# Shaping an antibody Fv against an ABM domain-containing protein

Target, an ABM domain-containing protein: MAVVMTFVWPEITPELYDTARKRVRWEDESPDGCVLHAAWFTADGLNVLDIWESEEHFARFIAGRIEPVLKGELGVKSDPQPEFFPLHRRFVAPGVSGAA

Starting Fv: VH: DVQLQESGPSLVKPSQTLSLTCSVTGDSISRGLWSWIRKFPGNRLEYMGYVLYKGWTFYNPSLKSRISITRDTSKNQYYLDLNSVTTEDTATYYCANLNKGYWGQGTLVTVSA VL: DIVLTQSPATLSVTPGNSVSLSCRASQSVLDQLHWYQQKSHESPRLLIKAASERASGIPSRFSGSGSGTDFTLSINSVETEDFGMYFCQQSYDFPWTFGGGTKLEIK

In silico complex, binder last:
């Protein structure tokens, strides 16, 4: 069952996010089970809204690809606190394509 | 200053459960990814599995349902249970946080009748 | 599983000379390939992360290169403390796997 996932991550700045994106390359080498990723910044830090085929797909992506970069290379200390909800419906407007 | 220390029996009989403890000081196991790795005679290394923040676990399919990794964050310890061992499970067992470069000293476990 | 093949199995070298160790992956691991040193009776030590980045405290005589499937660890002017086992490890796909190792020994 696909899931909606969200978190807020105070430690992650726009620069750190962009560095991680380039290092992990999740847009070029899409992780198994990733359906949608949206990220924005507020005063509280990085905000993420994802859709995944399952929570396990997200956990494996974090362990295999994100943790080595964020913790191993970039010195990030904290973890996000993701919450997961069942996906009720997904709609993407016609003409919308991948990374922007 | 981070230290990881494996503890548990050095000799286990076939068909029993191998149980090991990793005690961590200088960092919190409630954060990041904490692993068990073993080295067989002949220098072959095998990644056994992990426990990640939020309590997620991964187990190497080669170990199927024989492996369990758990943790007690109040003691800052995490654990390995490997069921139904055979002599082929004789190895040096390490706890590790590979992303931060932390390794325990390793503990040799011999499985012998 | 992603298989990492290291060559040669044993490399004999006179201190002061330079060497290269090879690791080949059965499929692309991008740059998610790491190098470890393990001396007798010690735990592995991280040398190179992400194919080319030296870990903290690692001497500049160690360097890594490669991406995709073919990776090289180079040691310029080998010192006597460098003898031991060298392993590559991929973190691209679970289960994470290690190469079979290269033993670096004195000639």
């Amino acid at each position: 069952m696909a899931v909606v996932m969200t978190f807020v991550w105070p430690e992650i700045t726009p620069e750190l996010y962009d560095t991680a994106r380039k290092r992990v390359r999740w847009e070029d080498e899409s992780p198994d089970g990733c359906v949608l990723h949206a990220a924005w910044f507020t005063a509280d830090g990085l905000n993420v809204l994802d859709i995944w085929e399952s929570e396990e797909h997200f956990a494996r992506f974090i362990a295999g690809r994100i943790e080595p970069v964020l913790k191993g290379e970039l010195g990030v200390k904290s973890d996000p606190q993701p919450e997961f909800f069942p996906l009720h419906r997904r709609f993407v407007a016609p003409g919308v394509s991948g990374a922007a | 200053d981070v230290q990881l220390q494996e503890s548990g029996p050095s000799l286990v009989k076939p068909s029993q459960t191998l149980s090991l403890t990793c005690s961590v000081t200088g960092d919190s196991i409630s954060r990041g990814l904490w692993s068990w790795i073993r080295k067989f005679p002949g220098n072959r290394l095998e990644y056994m599995g992990y426990v990640l923040y939020k309590g997620w676990t991964f187990y190497n399919p080669s170990l199927k349902s024989r492996i369990s990794i758990t943790r007690d964050t109040s003691k800052n310890q995490y654990y390995l249970d490997l069921n139904s061992v055979t002599t082929e499970d004789t190895a040096t067992y390490y706890c590790a946080n590979l992303n931060k470069g932390y390794w325990g000293q390793g503990t040799l476990v011999t499985v012998s009748a | 599983d992603i298989v990492l093949t290291q060559s040669p199995a044993t490399l004999s070298v006179t201190p002061g000379n330079s060497v290269s160790l090879s690791c080949r992956a059965s499929q692309s691991v991008l740059d998610q390939l790491h190098w470890y040193q393990q001396k007798s009776h010690e735990s592995p030590r991280l040398l190179i992360k992400a194919a080319s980045e030296r870990a903290s405290g690692i001497p500049s005589r160690f360097s890594g290169s490669g991406s995709g499937t073919d990776f090289t660890l180079s040691i310029n002017s080998v010192e006597t403390e460098d003898f031991g086992m060298y392993f590559c490890q991929q973190s691209y796909d679970f289960p994470w796997t290690f190469g079979g190792g290269t033993k670096l020994e004195i000639k």

The Fv sits across a helical stretch of the target running from E55 to E73. It also reaches R23 and E29 on one side, and the D79–P82 loop and strand residue F84 on the other. Binder residues carry H: or L: for the heavy or light chain, and target residues have no prefix. Numbering is sequential along each chain and follows no antibody scheme.

All structures and binding changes here are computed, with none measured in the lab. Each design makes one mutation in the best design so far and is compared with it.

## CDR-H1 and CDR-H2

Q: H:R31 only grazes K77 and D79 in the target's loop. What verdict would you give H:R31→Y for binding?

A: Favourable; predicted binding goes up, and the mutation is kept. The tyrosine packs against S78 and D79. A flat ring probably settles on this loop better than a flexible arginine, whose charge may also be unwelcome beside K77.

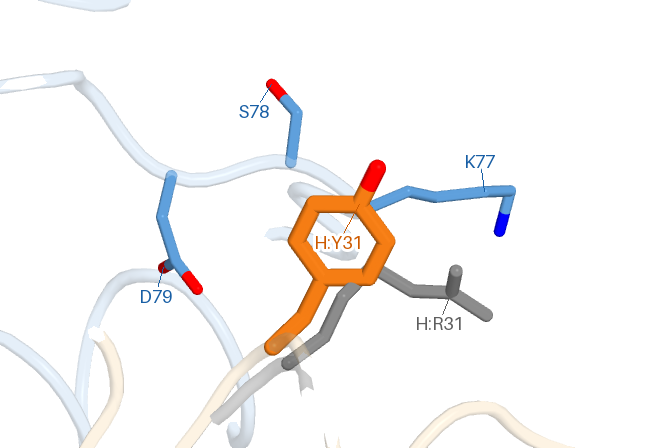
H:R31→Y beside target K77, S78 and D79, with the old side chain gray, the new one orange and target residues blue. Each close-up shows one of several predicted models, with close polar atoms joined by dashes; the text counts only contacts that most of the models share.

Q: H:W56 hydrogen-bonds to E55 and lies against E55, F58, A59, P82 and F84. How would H:W56→F change the interaction with the target?

A: It is predicted to weaken it greatly, so tryptophan stays. No reliable binding pose emerges. Phenylalanine covers less surface and cannot donate a hydrogen bond, and either loss could matter beside E55.

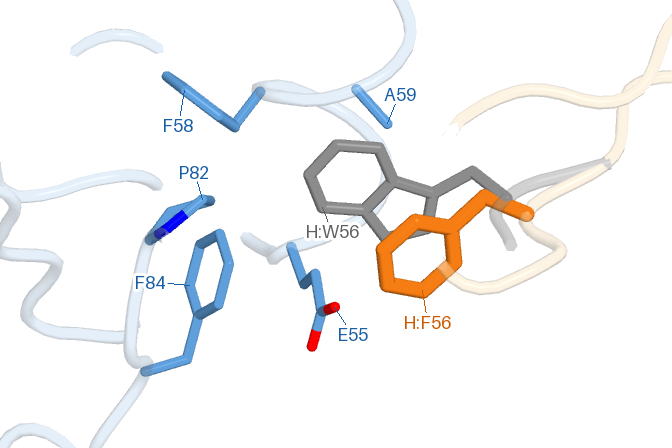
H:W56→F laid onto the earlier design's pose, with target E55, F58, A59, P82 and F84.

Q: H:L52 rests on I62, A63 and E67. What does H:L52→I do to the binder's affinity?

A: It lowers predicted affinity sharply, and the mutation is dropped. The complex can no longer be modelled with confidence. Isoleucine matches leucine in size and hydrophobicity but branches closer to the backbone, which suggests that this spot on the helix demands a particular shape.

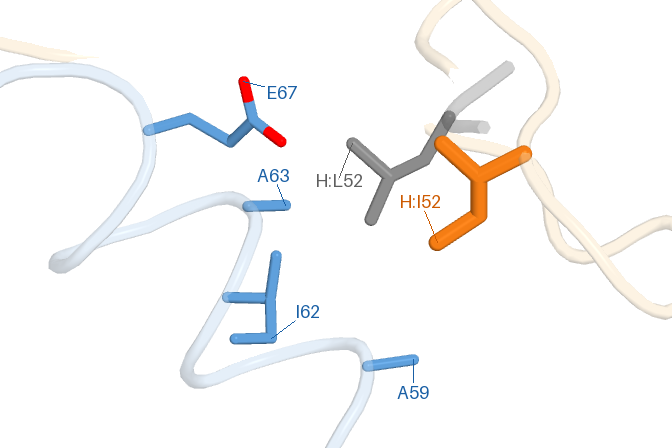
H:L52→I with target A59, I62, A63 and E67.

## The rim and centre of the site

Q: L:L30, in CDR-L1, leans on E29. How does L:L30→K change affinity?

A: It probably lowers it a great deal: the prediction yields no dependable pose, and leucine stays. Lysine might seem a natural partner for E29, but R23 and R25 also lie along this edge. Repulsion from them, or the loss of leucine's nonpolar packing, could outweigh any attraction.

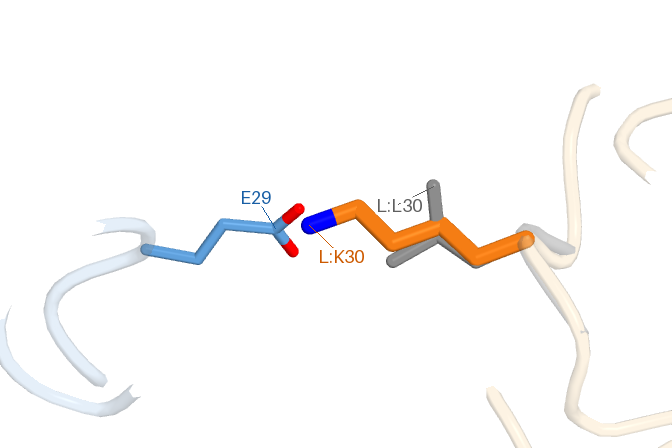
L:L30→K laid onto the earlier design's pose, with target E29.

Q: H:K54, in CDR-H2, lies against P82 and F84. Does the binder bind better with H:K54→M?

A: No, it is predicted to bind far worse, and lysine stays. No convincing pose is found. The old contacts do not explain this, since methionine should suit two nonpolar neighbours. The positive charge may matter near the acidic E55.

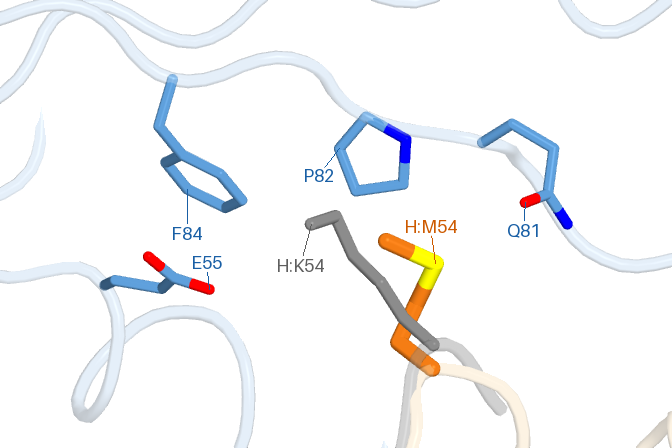
H:K54→M with target E55, Q81, P82 and F84.

Q: H:Y50, also in CDR-H2, touches A63. Is H:Y50→L an improvement over the best design so far?

A: Yes, a predicted improvement, and it is carried forward. The leucine makes no consistent target contact in this design, but H:Y53 now meets E67 and H:F58 meets A63. The benefit seems indirect: a smaller side chain may let its neighbours settle against the helix.

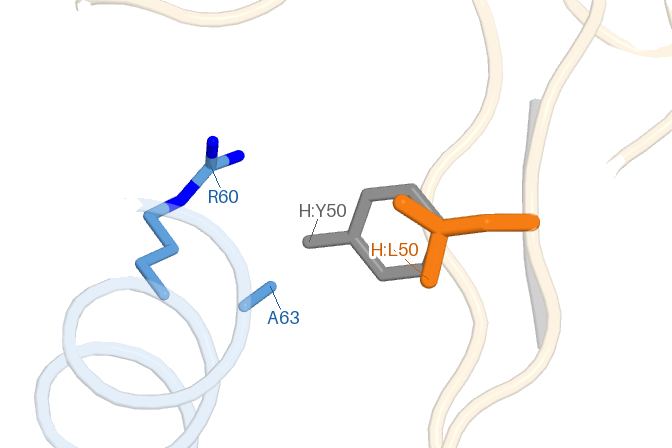
H:Y50→L with target R60 and A63.

Q: H:Y31 sits on S78 and D79. What verdict would you give H:Y31→W?

A: Favourable; computed binding goes up, and this becomes the best design so far. Tryptophan packs against I62, D79, P80 and P82 and hydrogen-bonds to E67. The pose shifts, so that H:L33 reaches E67, while H:Y53 hydrogen-bonds to E55 and meets target F58. In exchange, H:G32 loses its backbone hydrogen bond to D79, and H:L52 leaves A63 and E67. The larger ring probably helps by spanning helix and loop while offering its NH to an acid.

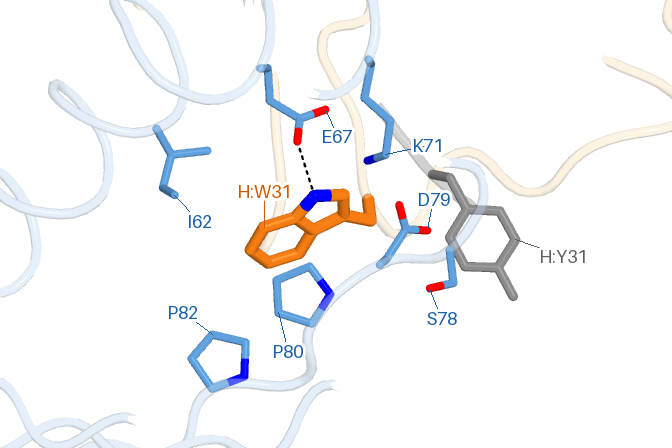
H:Y31→W with target I62, E67, K71, S78, D79, P80 and P82.

## The light chain and CDR-H3

Q: L:D31 forms a salt bridge with R23 but also sits near the like charge of E73. How would L:D31→P change the interaction?

A: It likely wouldn't change it; predicted binding is about the same, and aspartate stays. Proline merely brushes E73, and L:E53 takes over the salt bridge with R23. That exchange may cover the loss.

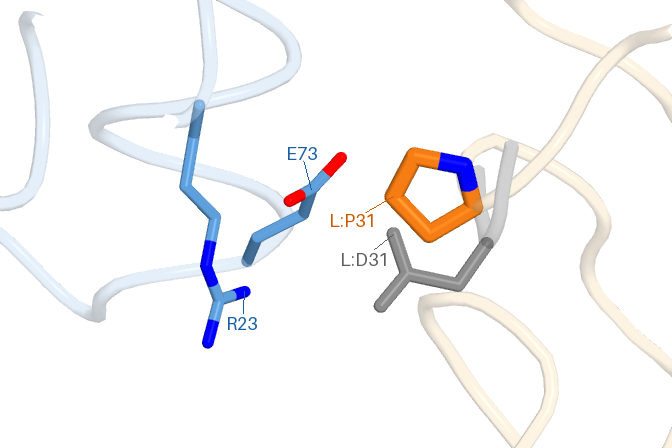
L:D31→P with target R23 and E73.

Q: In the current pose, H:N99 of CDR-H3 touches K71. What does H:N99→F do to affinity?

A: It raises predicted affinity, and the mutation is kept. Phenylalanine lies across P68, K71 and G72. Nearby, H:K100 gains contact with K71, and the framework residue L:K49 packs against E73 and hydrogen-bonds to its backbone. Proline, glycine and the hydrocarbon stem of lysine plausibly form a shelf that suits a nonpolar ring better than a small amide.

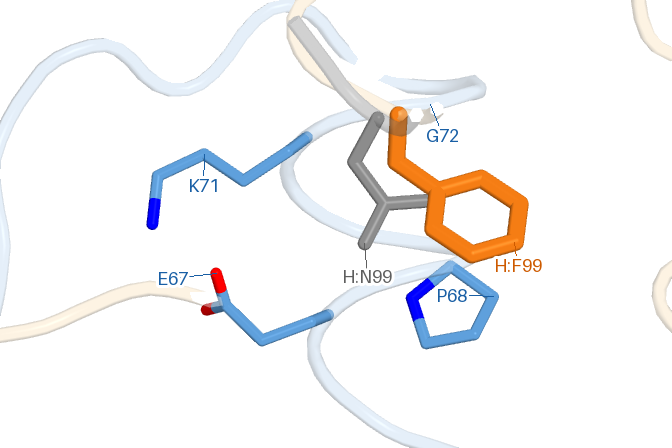
H:N99→F with target E67, P68, K71 and G72.

Q: L:D31 still pairs with R23. How does L:D31→T change affinity?

A: It probably leaves it unchanged, according to the prediction, and is not adopted. Threonine makes no lasting target contact, and L:W96 loses its contact with A63. L:E53 again pairs with R23, apparently standing in for the aspartate.

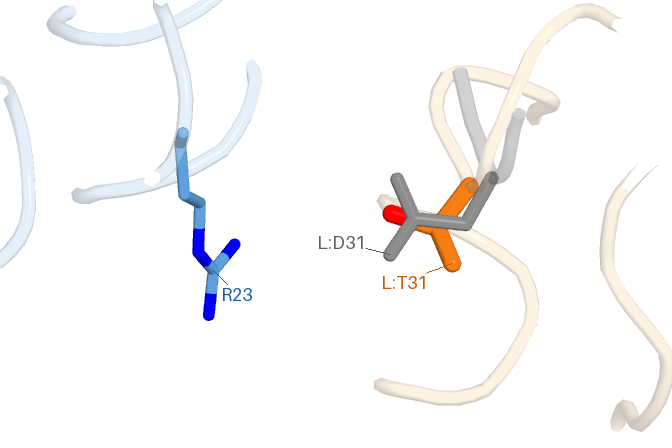
L:D31→T with target R23.

Q: L:E53, in CDR-L2, makes only marginal contact with E73. Does the binder bind better with L:E53→A?

A: No, predicted binding is about the same, so glutamate stays. Alanine has no regular contact with the target. Removing an acid near E73 brings no evident benefit, perhaps because the two hardly meet. L:D31 remains available to R23.

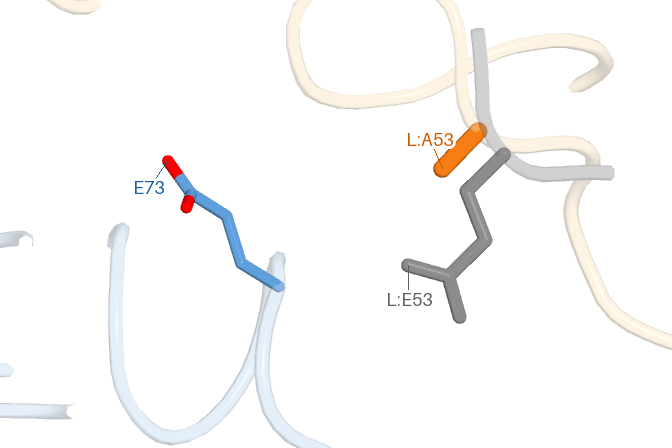
L:E53→A with target E73.

## Along the target's helical face

Q: H:W56 now lies on E55, E56 and A59. Is H:W56→E an improvement over the best design so far?

A: No, it is a large step backward in predicted binding and is discarded. The variant has no trustworthy pose. It removes a broad ring and places a negative charge beside two glutamates, so lost packing and repulsion probably both contribute.

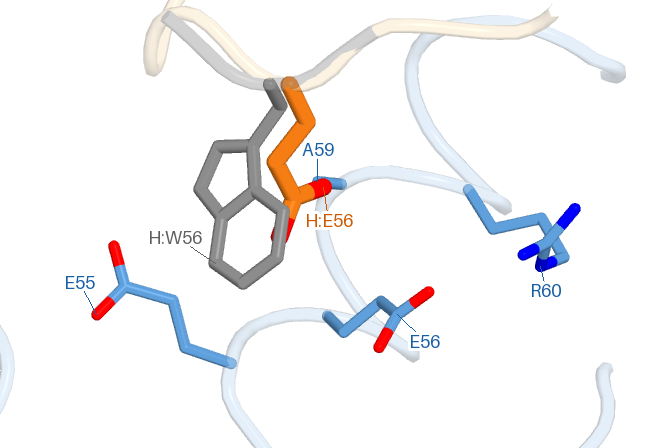
H:W56→E laid onto the earlier design's pose, with target E55, E56, A59 and R60.

Q: H:G32, in CDR-H1, just brushes E67. What verdict would you give H:G32→A?

A: Unfavourable; predicted binding goes down, and glycine stays. Alanine only grazes D79, while H:L52 gains contact with A59 and H:F99 with E67. These contacts do not account for the decline. Glycine may permit a backbone shape that positions the neighbouring H:W31.

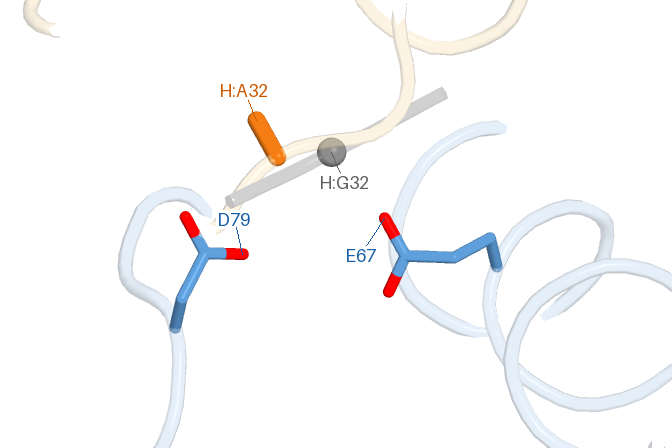
H:G32→A with target E67 and D79.

Q: H:F99 covers P68, K71 and G72. How would H:F99→K change the interaction?

A: It is expected to weaken it severely, so phenylalanine stays. No credible pose is obtained. Lysine gives up the flat nonpolar face and brings a positive charge close to K71, either of which could spoil the fit.

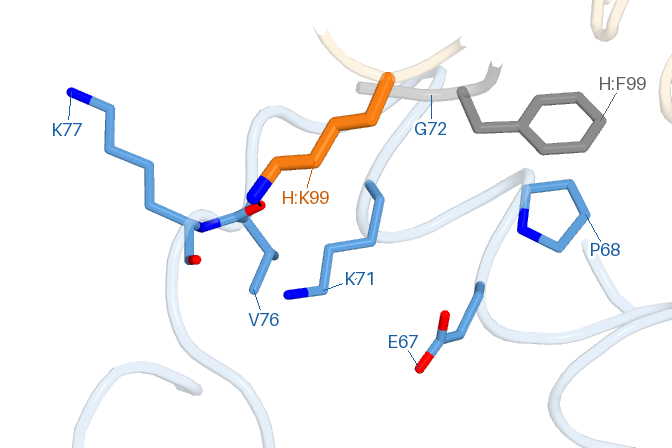
H:F99→K laid onto the earlier design's pose, with target E67, P68, K71, G72, V76 and K77.

Q: H:W56 remains against E55, E56 and A59. What does H:W56→Y do to affinity?

A: Nothing meaningful; predicted affinity holds steady, and tryptophan is retained. Tyrosine covers the same three residues, and H:L52 picks up A59. Like tryptophan, and unlike phenylalanine or glutamate, it combines a ring with a hydrogen-bond donor, which may suit this acidic patch. Phenylalanine was tried before the pose shifted, however, so the comparison is imperfect.

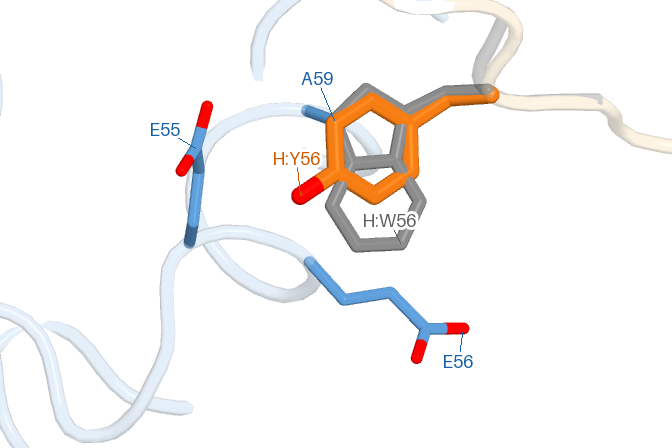
H:W56→Y with target E55, E56 and A59.

Q: L:D31 is still the salt-bridge partner of R23. How does L:D31→G change affinity?

A: It probably leaves it unchanged; the computed result is level, and aspartate stays. Glycine holds no stable contact, and L:E53 once more pairs with R23. Proline, threonine and glycine differ greatly in shape and flexibility, so the position appears tolerant, at least with that second acid nearby.

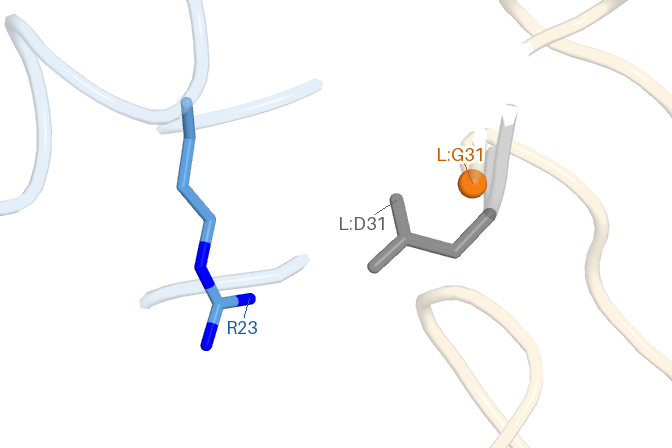
L:D31→G with target R23.

Q: H:F58, in CDR-H2, packs against A59, R60 and A63. Does the binder bind better with H:F58→W?

A: No, it is predicted to bind about as well, and phenylalanine stays. Tryptophan keeps R60 and A63 and trades A59 for G64, while H:L52 meets A59. The larger ring seems to redistribute the packing without improving it.

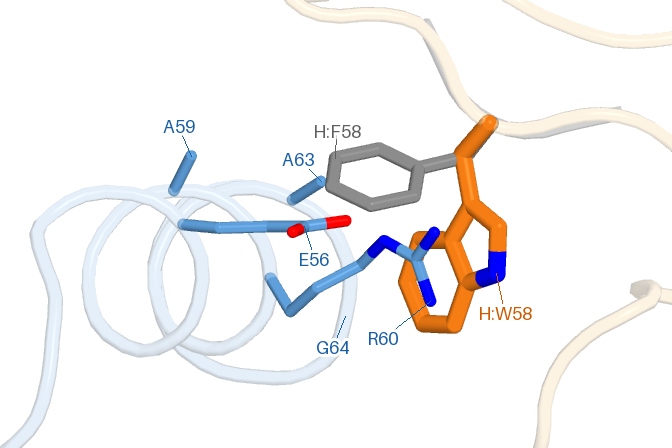
H:F58→W with target E56, A59, R60, A63 and G64.

## The whole interface

The best design overall is H:R31→W + H:Y50→L + H:N99→F, with the tryptophan reached by way of tyrosine. It is predicted to bind far better than the starting Fv, and its interface is modelled with confidence.

Its sequence: VH: DVQLQESGPSLVKPSQTLSLTCSVTGDSISWGLWSWIRKFPGNRLEYMGLVLYKGWTFYNPSLKSRISITRDTSKNQYYLDLNSVTTEDTATYYCANLFKGYWGQGTLVTVSA VL: DIVLTQSPATLSVTPGNSVSLSCRASQSVLDQLHWYQQKSHESPRLLIKAASERASGIPSRFSGSGSGTDFTLSINSVETEDFGMYFCQQSYDFPWTFGGGTKLEIK

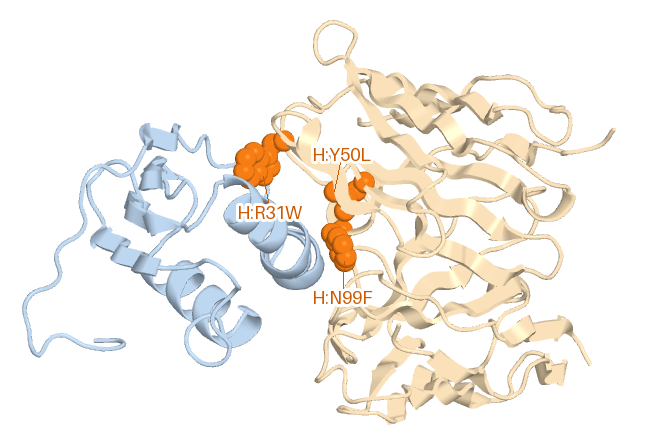
The whole final complex, with the target pale blue, the binder pale orange and the side chains that differ from the start shown as orange spheres.

The predictions favour broad rings on three patches of this target. Tryptophan at H:31 spans I62 and the D79–P82 loop and hydrogen-bonds to E67. Phenylalanine at H:99 covers P68, K71 and G72. At H:56, tryptophan or tyrosine suits E55, E56 and A59, supported by H:Y53 and H:K54, which both engage E55.

Between these patches, the predictions favour closely fitted nonpolar side chains. Leucine is preferred to isoleucine at H:52, against I62, and to tyrosine at H:50, where it touches A63 in the final model. Either phenylalanine or tryptophan serves at H:58. On the light chain, L:L30, now against R25, is worth keeping. L:D31 and L:E53 can each be replaced with little predicted effect, though losing both is untested.

The changes to avoid, on these predictions, are glutamate or phenylalanine at H:56, lysine at H:99 or L:30, isoleucine at H:52, methionine in place of H:K54, and even the single added methyl of alanine at H:G32.